# A nanobody against the helical surface of an HPt domain

The surface covered by the binder is a largely hydrophobic patch with a polar rim, formed by helices of an HPt domain-containing protein from Alphaproteobacteria. The binder is a nanobody (VHH). All structures and binding effects described here, however plausible, are computed predictions rather than measurements.

Target sequence: MSTGPGSGGGAVDFDHLETYCAGDMQVVTDVLVVFREQAQAWAERLADPGEGGPSEGWRDLAHTIKGAARGIGALALGEAADRAEHGAPSDLAAVRAELDAAVAEVEGYLTRIGGG

Starting binder sequence: QVQLVETGGGLVQAGGSLRLSCAASGSTSGIISMGWFRQAPGKEREFVATISWYLGNTYYADSVKGRFTISRDNGKNMVYLQMHSLKPEDTAIYYCAARQVSFGDGLTFKDYWGQGTQVTVSS

Here is the predicted structure of the unmutated complex.
């Protein structure tokens, strides 16, 4: 259910994705499942695993996350990823926080459209 | 890159049956659907059947409904087309196709095609 302008809330603008996919809910669902799967791998790479800190190639990872975020309508995640791509490793904490928020919204959305 | 390889084509008598297989290999993460198209001599390539990868929903061209069944084996990255009650009009090269979503510079879709397998239905 969409809401009017200025509604708070979602880390993900699902109307954006539905429009991009021309209302094909199968495609929307499949894209979001792929996003969730890849987000698990991204979160592991963003995590501070202790000895090594952020993995090498973190700017490239931020770039990838930015593109994915903008593609599914996760604007806050996209902004955080853009800042990290052009900033420093300390900016990755915000990317992780916004990634977690986007995944939670995606999981909620998938549950809602699956009838649950 | 995704590579698609079709098998199972051949010559069959009208009224007969044939099963086509398509194996996807390579960088297969992100495939969201697979399906079959066909092209008869002198005609445009036409849609036959598709299956969504995660939901398993199937779609068929009207000309094959009730006679053809698409199915999948996600563990093996395989899709199948079971064809029954074959008619001479089903004679064509059958192509496997896959659609993959990619995240890198935004949300994009890539389509892949196999080389095709010949199905010939004799009267």
């Amino acid at each position: 259910m969409s809401t009017g302008p200025g509604s708070g809330g979602g880390a993900v603008d699902f109307d954006h994705l539905e429009t991009y996919c021309a209302g094909d809910m199968q495609v929307v669902t499949d894209v979001l499942v792929v996003f969730r799967e890849q987000a698990q791998a991204w979160a592991e790479r963003l995590a501070d695993p202790g000895e090594g800190g952020p993995s090498e190639g973190w700017r490239d990872l931020a770039h990838t996350i930015k593109g994915a975020a903008r593609g599914i309508g996760a604007l806050a995640l996209g902004e955080a990823a853009d800042r990290a791509e052009h900033g420093a490793p300390s900016d990755l904490a915000a990317v992780r926080a916004e990634l977690d928020a986007a995944v939670a919204e995606v999981e909620g959305y998938l549950t809602r459209i699956g009838g649950g | 890159q995704v590579q698609l390889v079709e098998t199972g084509g051949g010559l069959v008598q009208a009224g007969g049956s044939l099963r086509l297989s398509c194996a996807a290999s390579g960088s297969t993460s992100g495939i969201i659907s697979m399906g079959w198209f066909r092209q008869a001599p002198g005609k445009e390539r036409e849609f036959v059947a598709t299956i969504s990868w995660y939901l398993g929903n199937t779609y068929y061209a009207d000309s094959v409904k009730g006679r053809f069944t698409i199915s999948r084996d996600n563990g093996k990255n395989m899709v199948y087309l079971q064809m029954h009650s074959l008619k001479p009009e089903d004679t064509a090269i059958y192509y496997c196709a896959a659609r993959q979503v990619s995240f890198g510079d935004g949300l994009t879709f890539k389509d892949y095609w196999g080389q095709g397998t010949q199905v010939t239905v004799s009267s």

Residues are numbered sequentially along each chain, not by an antibody scheme. At the start, CDR1 touches the target's Asp30, while CDR2 lies along its helix from Gln26 to Val34. CDR3 covers the target's Tyr20, Val31, Phe35 and Ala68. Each trial makes substitutions in the binder and is compared with the working design, the best one so far.

## The target's Gln26 edge and Phe35 pocket

Trial 1 combines S52A in CDR2 with G106Y in CDR3. Ser52 grazes the target's Gln26 and Asp30, and Gly106 lies just beside its Gly67. The predicted call is worse. No reliable bound arrangement emerges, so the cause is uncertain, although a tyrosine may be hard to fit where a glycine sat.

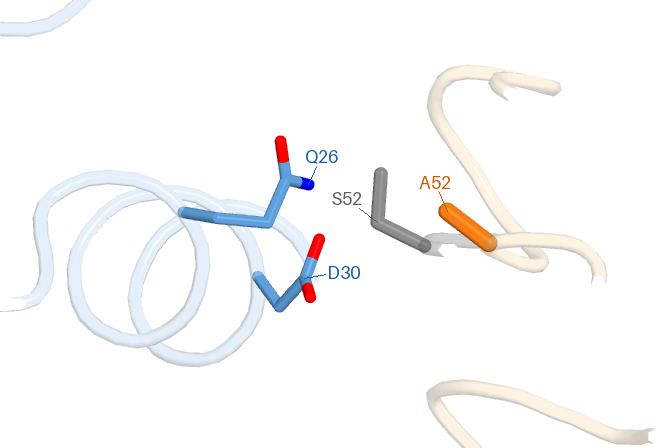
S52A near the target's Gln26 and Asp30, with the old side chain gray, the new one orange and target residues blue. These views use one predicted model apiece and draw its polar contacts as dashes; the text follows the consensus of the predictions, so the two can differ.

Trial 2 makes F103W and L107I in CDR3. Phe103 rests against the target's Val31, Val34, Phe35, Gln38 and Ala68, while Leu107 contacts its Tyr20, Val31 and Gly71. Carrying both, the modelled complex appears more stable, and this variant becomes the working design. Trp103 reaches the target's Trp42 and Ile72 and hydrogen-bonds to Gln38, which the binder's Ser29 now also bonds. Ile107 keeps a backbone hydrogen bond to Tyr20 but leaves Val31, and the binder's Asp105 loses its bond to the target's His63. The larger indole, with its NH donor, plausibly suits this polar-rimmed pocket, though its effect is not isolated.

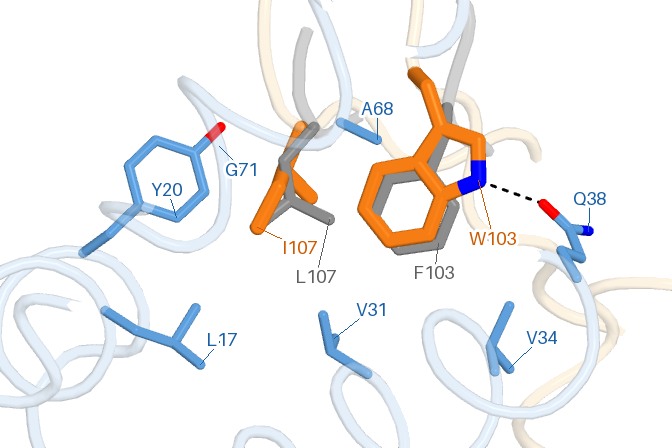
F103W and L107I among target residues including Tyr20, Val31, Val34, Gln38 and Ala68.

Trial 3 introduces I32R, N57H and W103I. Ile32 in CDR1 leans on the target's Asp30, Asn57 in CDR2 hydrogen-bonds to its Gln26, and Trp103 fills the pocket. Against the target, the variant is predicted to perform worse. Arg32 forms salt bridges with the target's Asp30 and Glu37, but His57 only brushes Gln26, and Ile103 gives up Val31, Trp42, Ile72 and the Gln38 bond. The new charge pairing apparently fails to offset these losses.

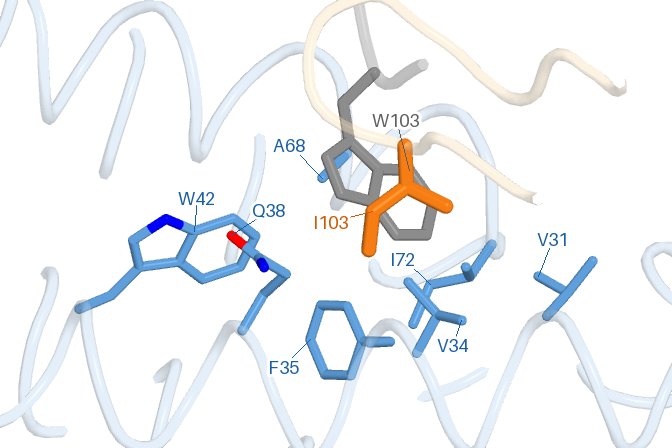
W103I with the target's Val31, Val34, Phe35, Gln38, Trp42, Ala68 and Ile72.

## Along the target helix from Gln26 to Gln38

Trial 4 pairs S29K in CDR1 with S52Y. Ser29 hydrogen-bonds to the target's Gln38, and Ser52 lightly touches its Gln26 and Asp30. In the model, the pair renders the binder less sticky. Tyr52 lies against both neighbours, while Lys29 finds no lasting partner. The lost bond or the added bulk at position 52 could be responsible.

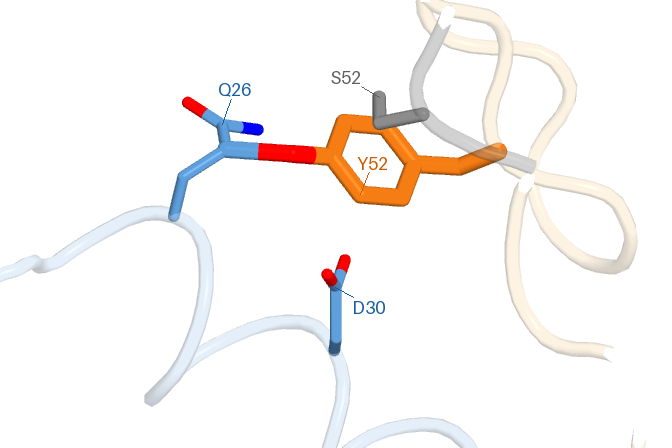
S52Y beside the target's Gln26 and Asp30.

Trial 5 makes I32P and I107K. Ile32 contacts the target's Asp30, and Ile107 sits on its Tyr20 and Gly71. The computed binding outlook is likely negative. The binder shifts, with Pro32 reaching the target's Val34 and Lys107 scarcely meeting Tyr20. The backbone bond to Tyr20 disappears, and a charged side chain may be a poor cover for this nonpolar patch.

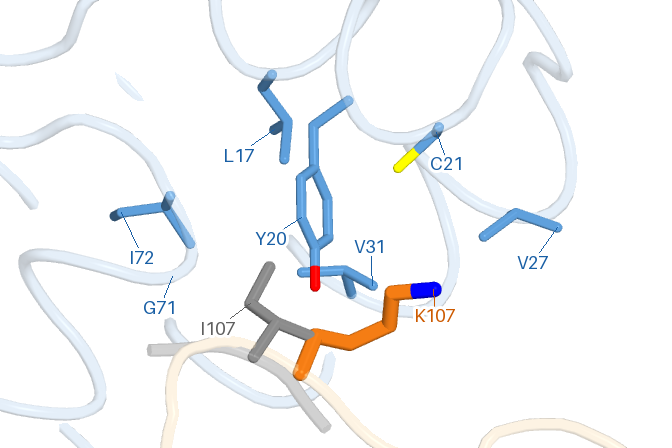
I107K with target residues including Leu17, Tyr20, Val31 and Gly71.

Trial 6 changes all three loops with I31T, L55N and G106R. The binder's Ile31 grazes the target's Val34, Leu55 rests on its Thr29, and Gly106 skims its Gly67 and Gly71. This form is predicted to grip the target far less tightly. It has no dependable placement, so contacts offer no explanation. Lost hydrophobic surface and crowding at position 106 are both candidates.

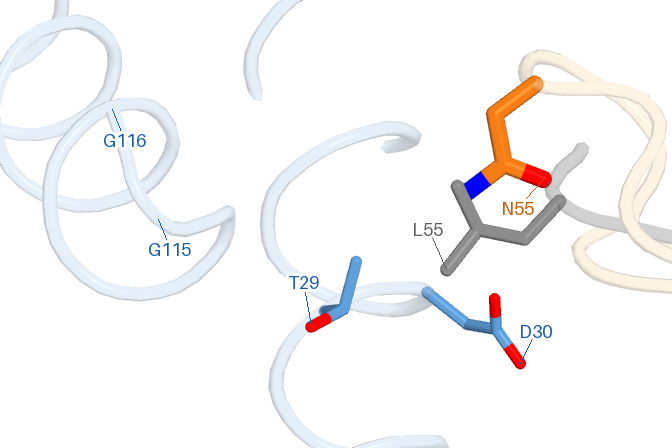
L55N with the target's Thr29, Asp30, Gly115 and Gly116.

Trial 7 combines I32V, N57L and D105A. Ile32 touches the target's Asp30, Asn57 bonds to its Gln26, and Asp105 in CDR3 has no steady partner. The call from the model is worse. Val32 keeps Asp30 and the binder's Ile107 gains the target's Val31, but neither Leu57 nor Ala105 engages the target. Losing contact with Gln26 may contribute.

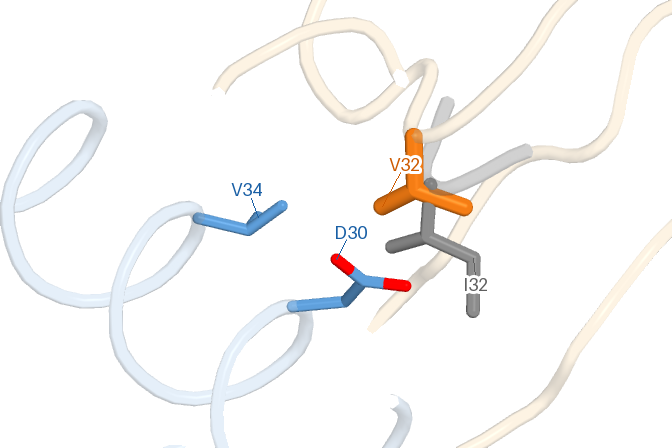
I32V near the target's Asp30 and Val34.

Trial 8 makes G30D and N57S. The binder's Gly30, in CDR1, lies loosely by the target's Val34 and Gln38, and Asn57 bonds to its Gln26. With these substitutions, the computed complex appears less stable. The new aspartate hydrogen-bonds to Gln38 while Trp103 loses its own bond there, suggesting an exchange rather than a gain. Ser57 falls short of Gln26, and a new bond from the binder's Ser52 to the target's Asp30 does not appear to compensate.

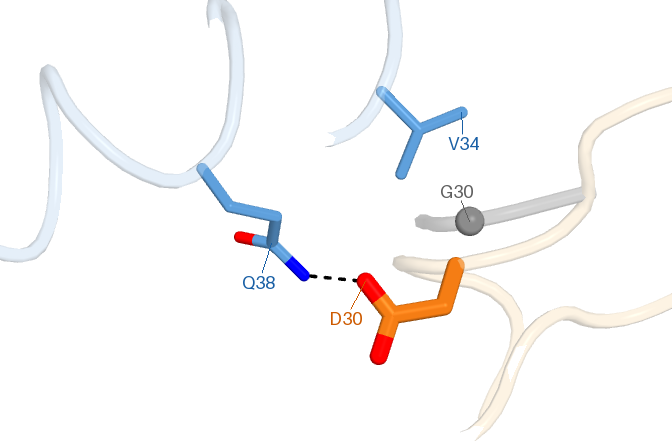
G30D beside the target's Val34 and Gln38.

Trial 9 tests N57I, again at the residue bonded to the target's Gln26, with V101L in CDR3, where Val101 brushes the target's Val31 and Val34. The variant is predicted to perform on par with the working design, which is retained. Ile57 presses against Gln26, and both Leu101 and the binder's Ile107 contact Val31. Packing may therefore be able to stand in for the hydrogen bond at position 57.

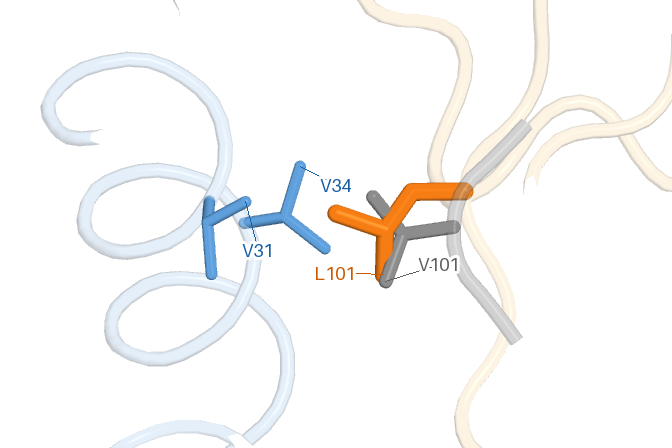
V101L with the target's Val31 and Val34.

## The target's Tyr20 patch and the face around Val34

Trial 10 introduces I32L and I107L. Ile32 rests on the target's Asp30, and Ile107 on its Tyr20 and Gly71. Together they render the modelled binder stickier, and both enter the working design. Each leucine keeps the earlier contacts and adds the target's Val31, while the binder's Tyr59 settles against Gln26. Leucine branches farther from the backbone than isoleucine, which may help it reach Val31.

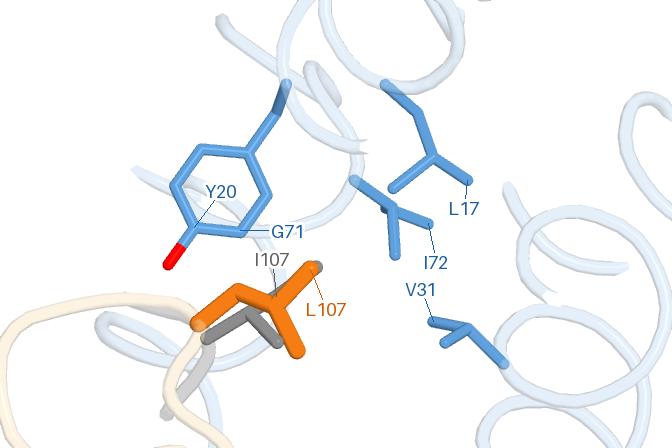
I107L with the target's Leu17, Tyr20, Val31, Gly71 and Ile72.

Trial 11 makes Y54R and L107Y. Tyr54 in CDR2 covers the target's Val33, Val34 and Glu37, while Leu107 contacts its Tyr20, Val31 and Gly71. The predicted binding outlook is strongly negative. Arg54 leaves Val34 but forms a salt bridge with Glu37, Tyr107 adds the target's Leu17, and the binder's Asp105 pairs with the target's Arg70. These mostly added contacts do not explain the result.

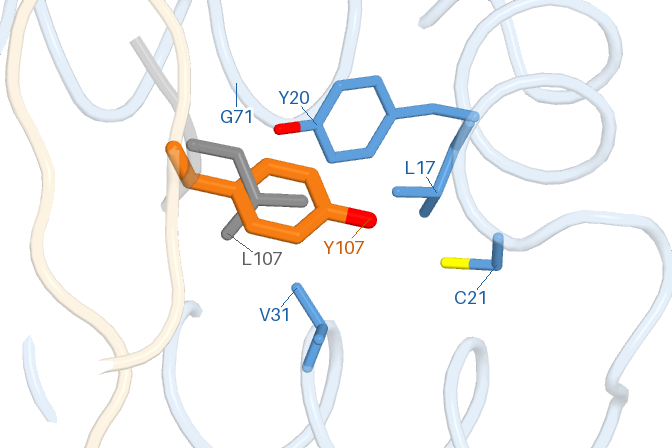
L107Y with the target's Leu17, Tyr20, Cys21, Val31 and Gly71.

Trial 12 combines Y54L and W103F. Tyr54 spans the target's Val33, Val34 and Glu37, and Trp103 occupies the Phe35 pocket, bonded to Gln38. This form is expected to grip less tightly. Leu54 keeps the same partners, whereas Phe103 gains Val34 but loses the target's Gly67 and Ile72 and cannot donate the hydrogen bond. This is consistent with a preference for tryptophan, though the smaller residue at 54 may also matter.

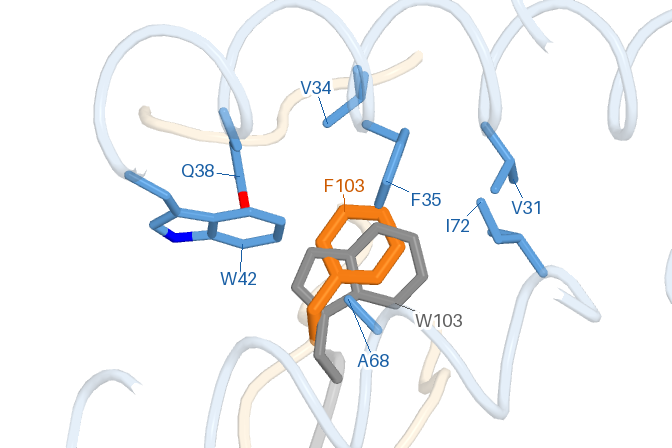
W103F with target residues including Phe35, Gln38, Trp42 and Ile72.

Trial 13 places S52L and Y54G in CDR2. Ser52 just touches the target's Asp30, and Tyr54 lies over its Val33, Val34 and Glu37. The computed call is far worse. The binder finds no convincing position on the target. Glycine removes the whole side chain at 54, and leucine may crowd position 52, but neither explanation can be confirmed.

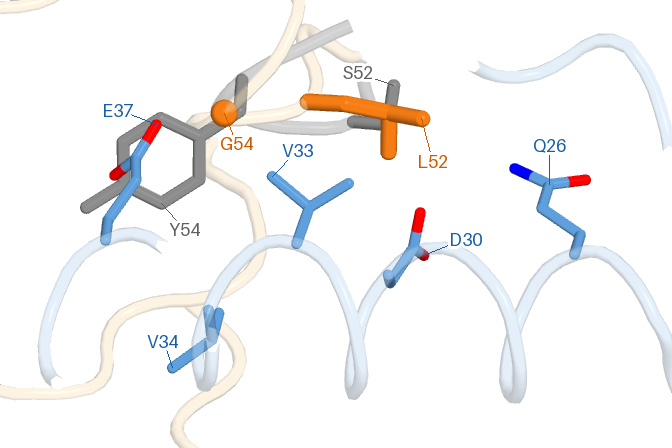
Y54G and S52L with the target's Gln26, Asp30, Val33, Val34 and Glu37.

Trial 14 makes G30Y and W103L. The binder's Gly30 skims the target's Val34 and Gln38, and Trp103 extends to its Trp42 and Ile72. Carrying the pair, the predicted complex appears much less stable. Tyr30 contacts Val34 and bonds to Gln38, while the binder's Ser29 loses its bond there. Leu103 gains a backbone hydrogen bond with the target's Ala68 but loses Val31, Trp42, Ile72 and Gln38. An underfilled pocket again seems a likely contributor.

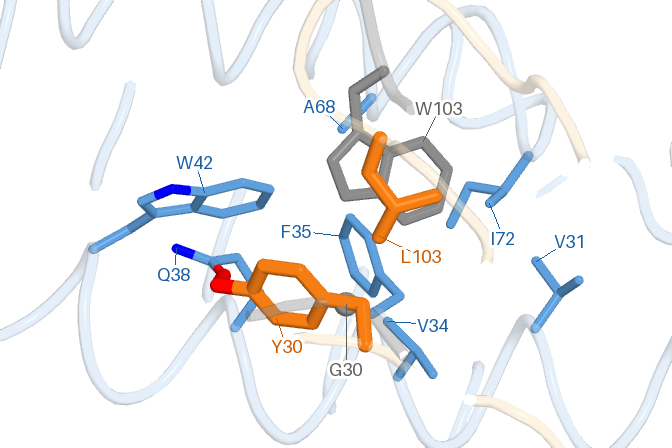
W103L and G30Y with target residues including Val34, Phe35, Gln38, Trp42 and Ala68.

Trial 15 introduces D105V and L107S. Asp105 grazes the target's His63, and Leu107 covers its Tyr20, Val31 and Gly71, with a backbone bond to Tyr20. In the model, this variant performs far worse. Neither new residue holds a contact. The binder's Thr108 moves against Tyr20, but Trp103 loses the target's Trp42, suggesting that CDR3 is less well seated overall.

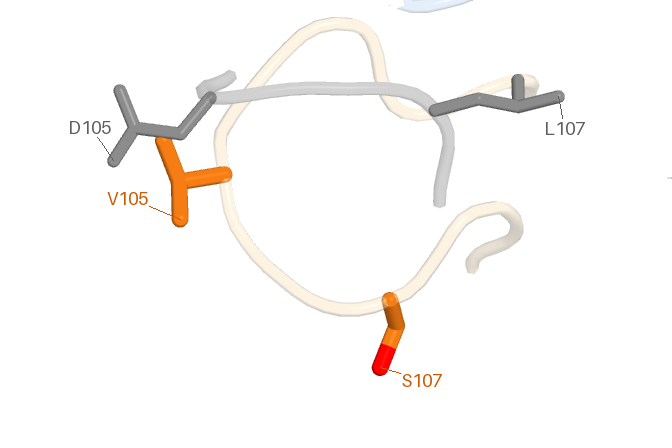
L107S and D105V, with the old binder laid onto the new pose and no target residue close enough to be drawn.

## The rim of the interface

Trial 16 combines S29N, I31L and Y59F. Ser29 bonds to the target's Gln38, the binder's Ile31 brushes Val34, and Tyr59 in CDR2 both touches and bonds to Gln26. These substitutions leave the binder predicted to be no more or less sticky, and they are not carried forward. Asn29 and Leu31 make only glancing contact, and Phe59 loses Gln26. The two rim hydrogen bonds thus seem dispensable here, perhaps because water can replace them.

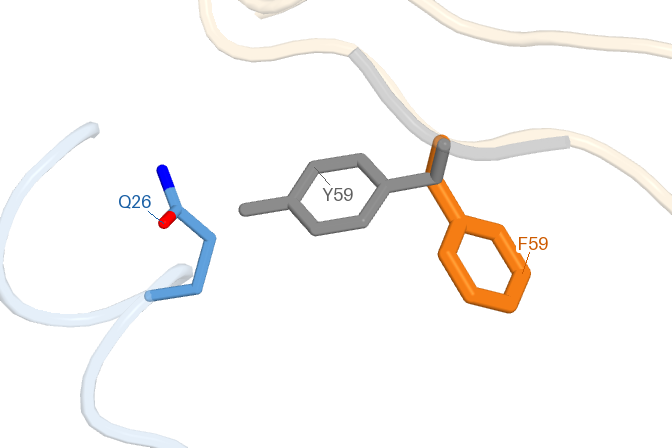
Y59F beside the target's Gln26.

Trial 17 makes S52N, G106V and T108R. Ser52 lies lightly against the target's Asp30, Gly106 against its Gly67 and Gly71, and Thr108 in CDR3 against its Tyr20. The modelled binding outlook is likely negative. Asn52 bonds to Asp30, but Val106 only brushes Tyr20 and Arg108 has no stable partner. The binder's Tyr59, Trp103 and Leu107 lose packing with Gln26, Trp42 and Val31, respectively, so the substitutions may disturb how the loops sit.

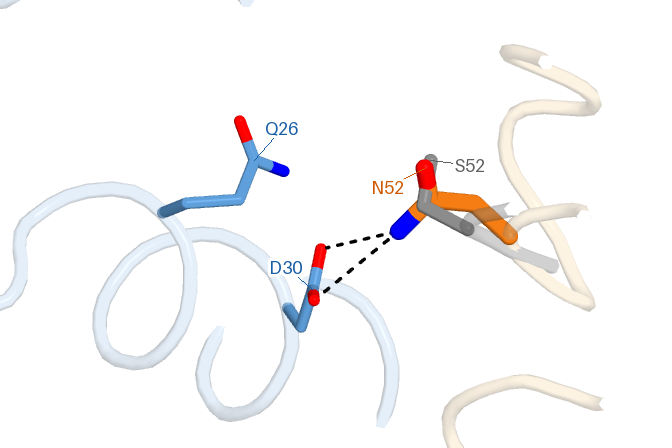
S52N near the target's Gln26 and Asp30.

Trial 18 introduces G30P, Y54R and L107H. The binder's Gly30 grazes the target's Val34 and Gln38, Tyr54 covers its Val33, Val34 and Glu37, and Leu107 holds its Tyr20, Val31 and Gly71. This form is predicted to grip more tightly and becomes the working design. Pro30 lies against Val34 and Gln38, although Ser29 loses its bond to the latter. Arg54 keeps Val33 and forms a salt bridge with Glu37. His107 hardly touches Tyr20, but the binder's Thr108 takes over the backbone bond and the packing on Tyr20 and Val31. Y54R also features in the much poorer trial 11, so its salt bridge alone cannot explain the gain. Proline may replace the Val34 contact that arginine gives up.

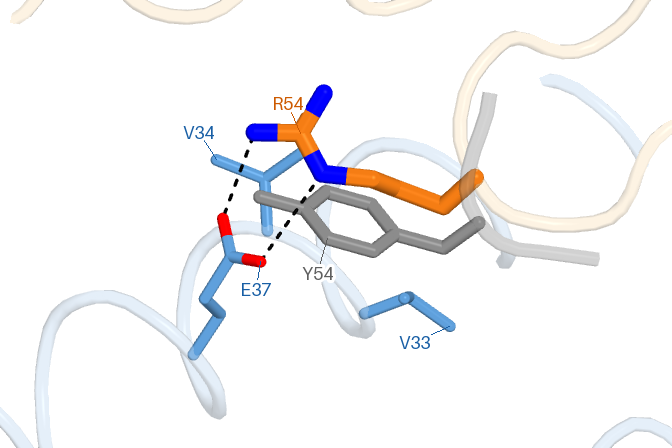
Y54R with the target's Val33, Val34 and Glu37.

## What the target favors

The best design overall is that of trial 18, which differs from the start by G30P, I32L, Y54R, F103W and L107H. It is predicted to bind far better than the starting binder, with moderate confidence in the modelled interface.

Final binder sequence: QVQLVETGGGLVQAGGSLRLSCAASGSTSPILSMGWFRQAPGKEREFVATISWRLGNTYYADSVKGRFTISRDNGKNMVYLQMHSLKPEDTAIYYCAARQVSWGDGHTFKDYWGQGTQVTVSS

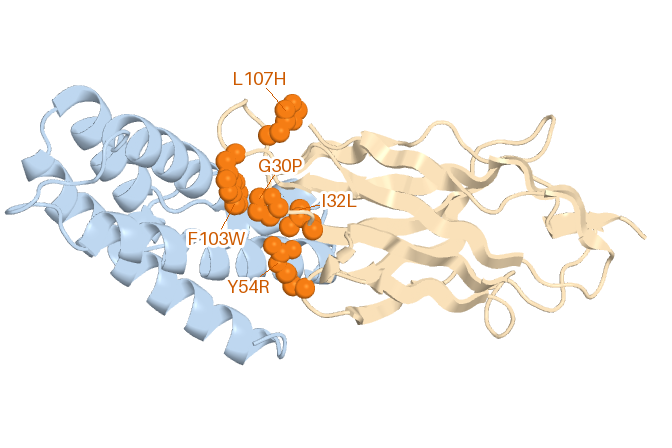
The whole final complex, with the target pale blue, the binder pale orange and side chains that differ from the start as orange spheres.

The predictions favor tryptophan at binder position 103, filling the pocket of the target's Val31, Phe35, Ala68 and Ile72 and bonding to Gln38. They also favor covering the target's Tyr20 and Val31 with uncharged side chains, using Phe109 together with either Leu107 or Thr108, whose backbone bonds to Tyr20. Along the target's central helix, Leu32 and Pro30 supply nonpolar contact with Val31 and Val34. Position 54 suits tyrosine or, alongside Pro30 and His107, an arginine paired with the target's Glu37. The binder's Asn57 and Tyr59 bond to Gln26, but each appears replaceable in some combinations.

The predictions argue against smaller residues at binder position 103, against lysine, serine or tyrosine at 107, and against replacing Ser52 or Gly106. Because every trial combines substitutions, these preferences are inferences. An added salt bridge or hydrogen bond does not reliably improve predicted binding, particularly when hydrophobic packing is lost with it.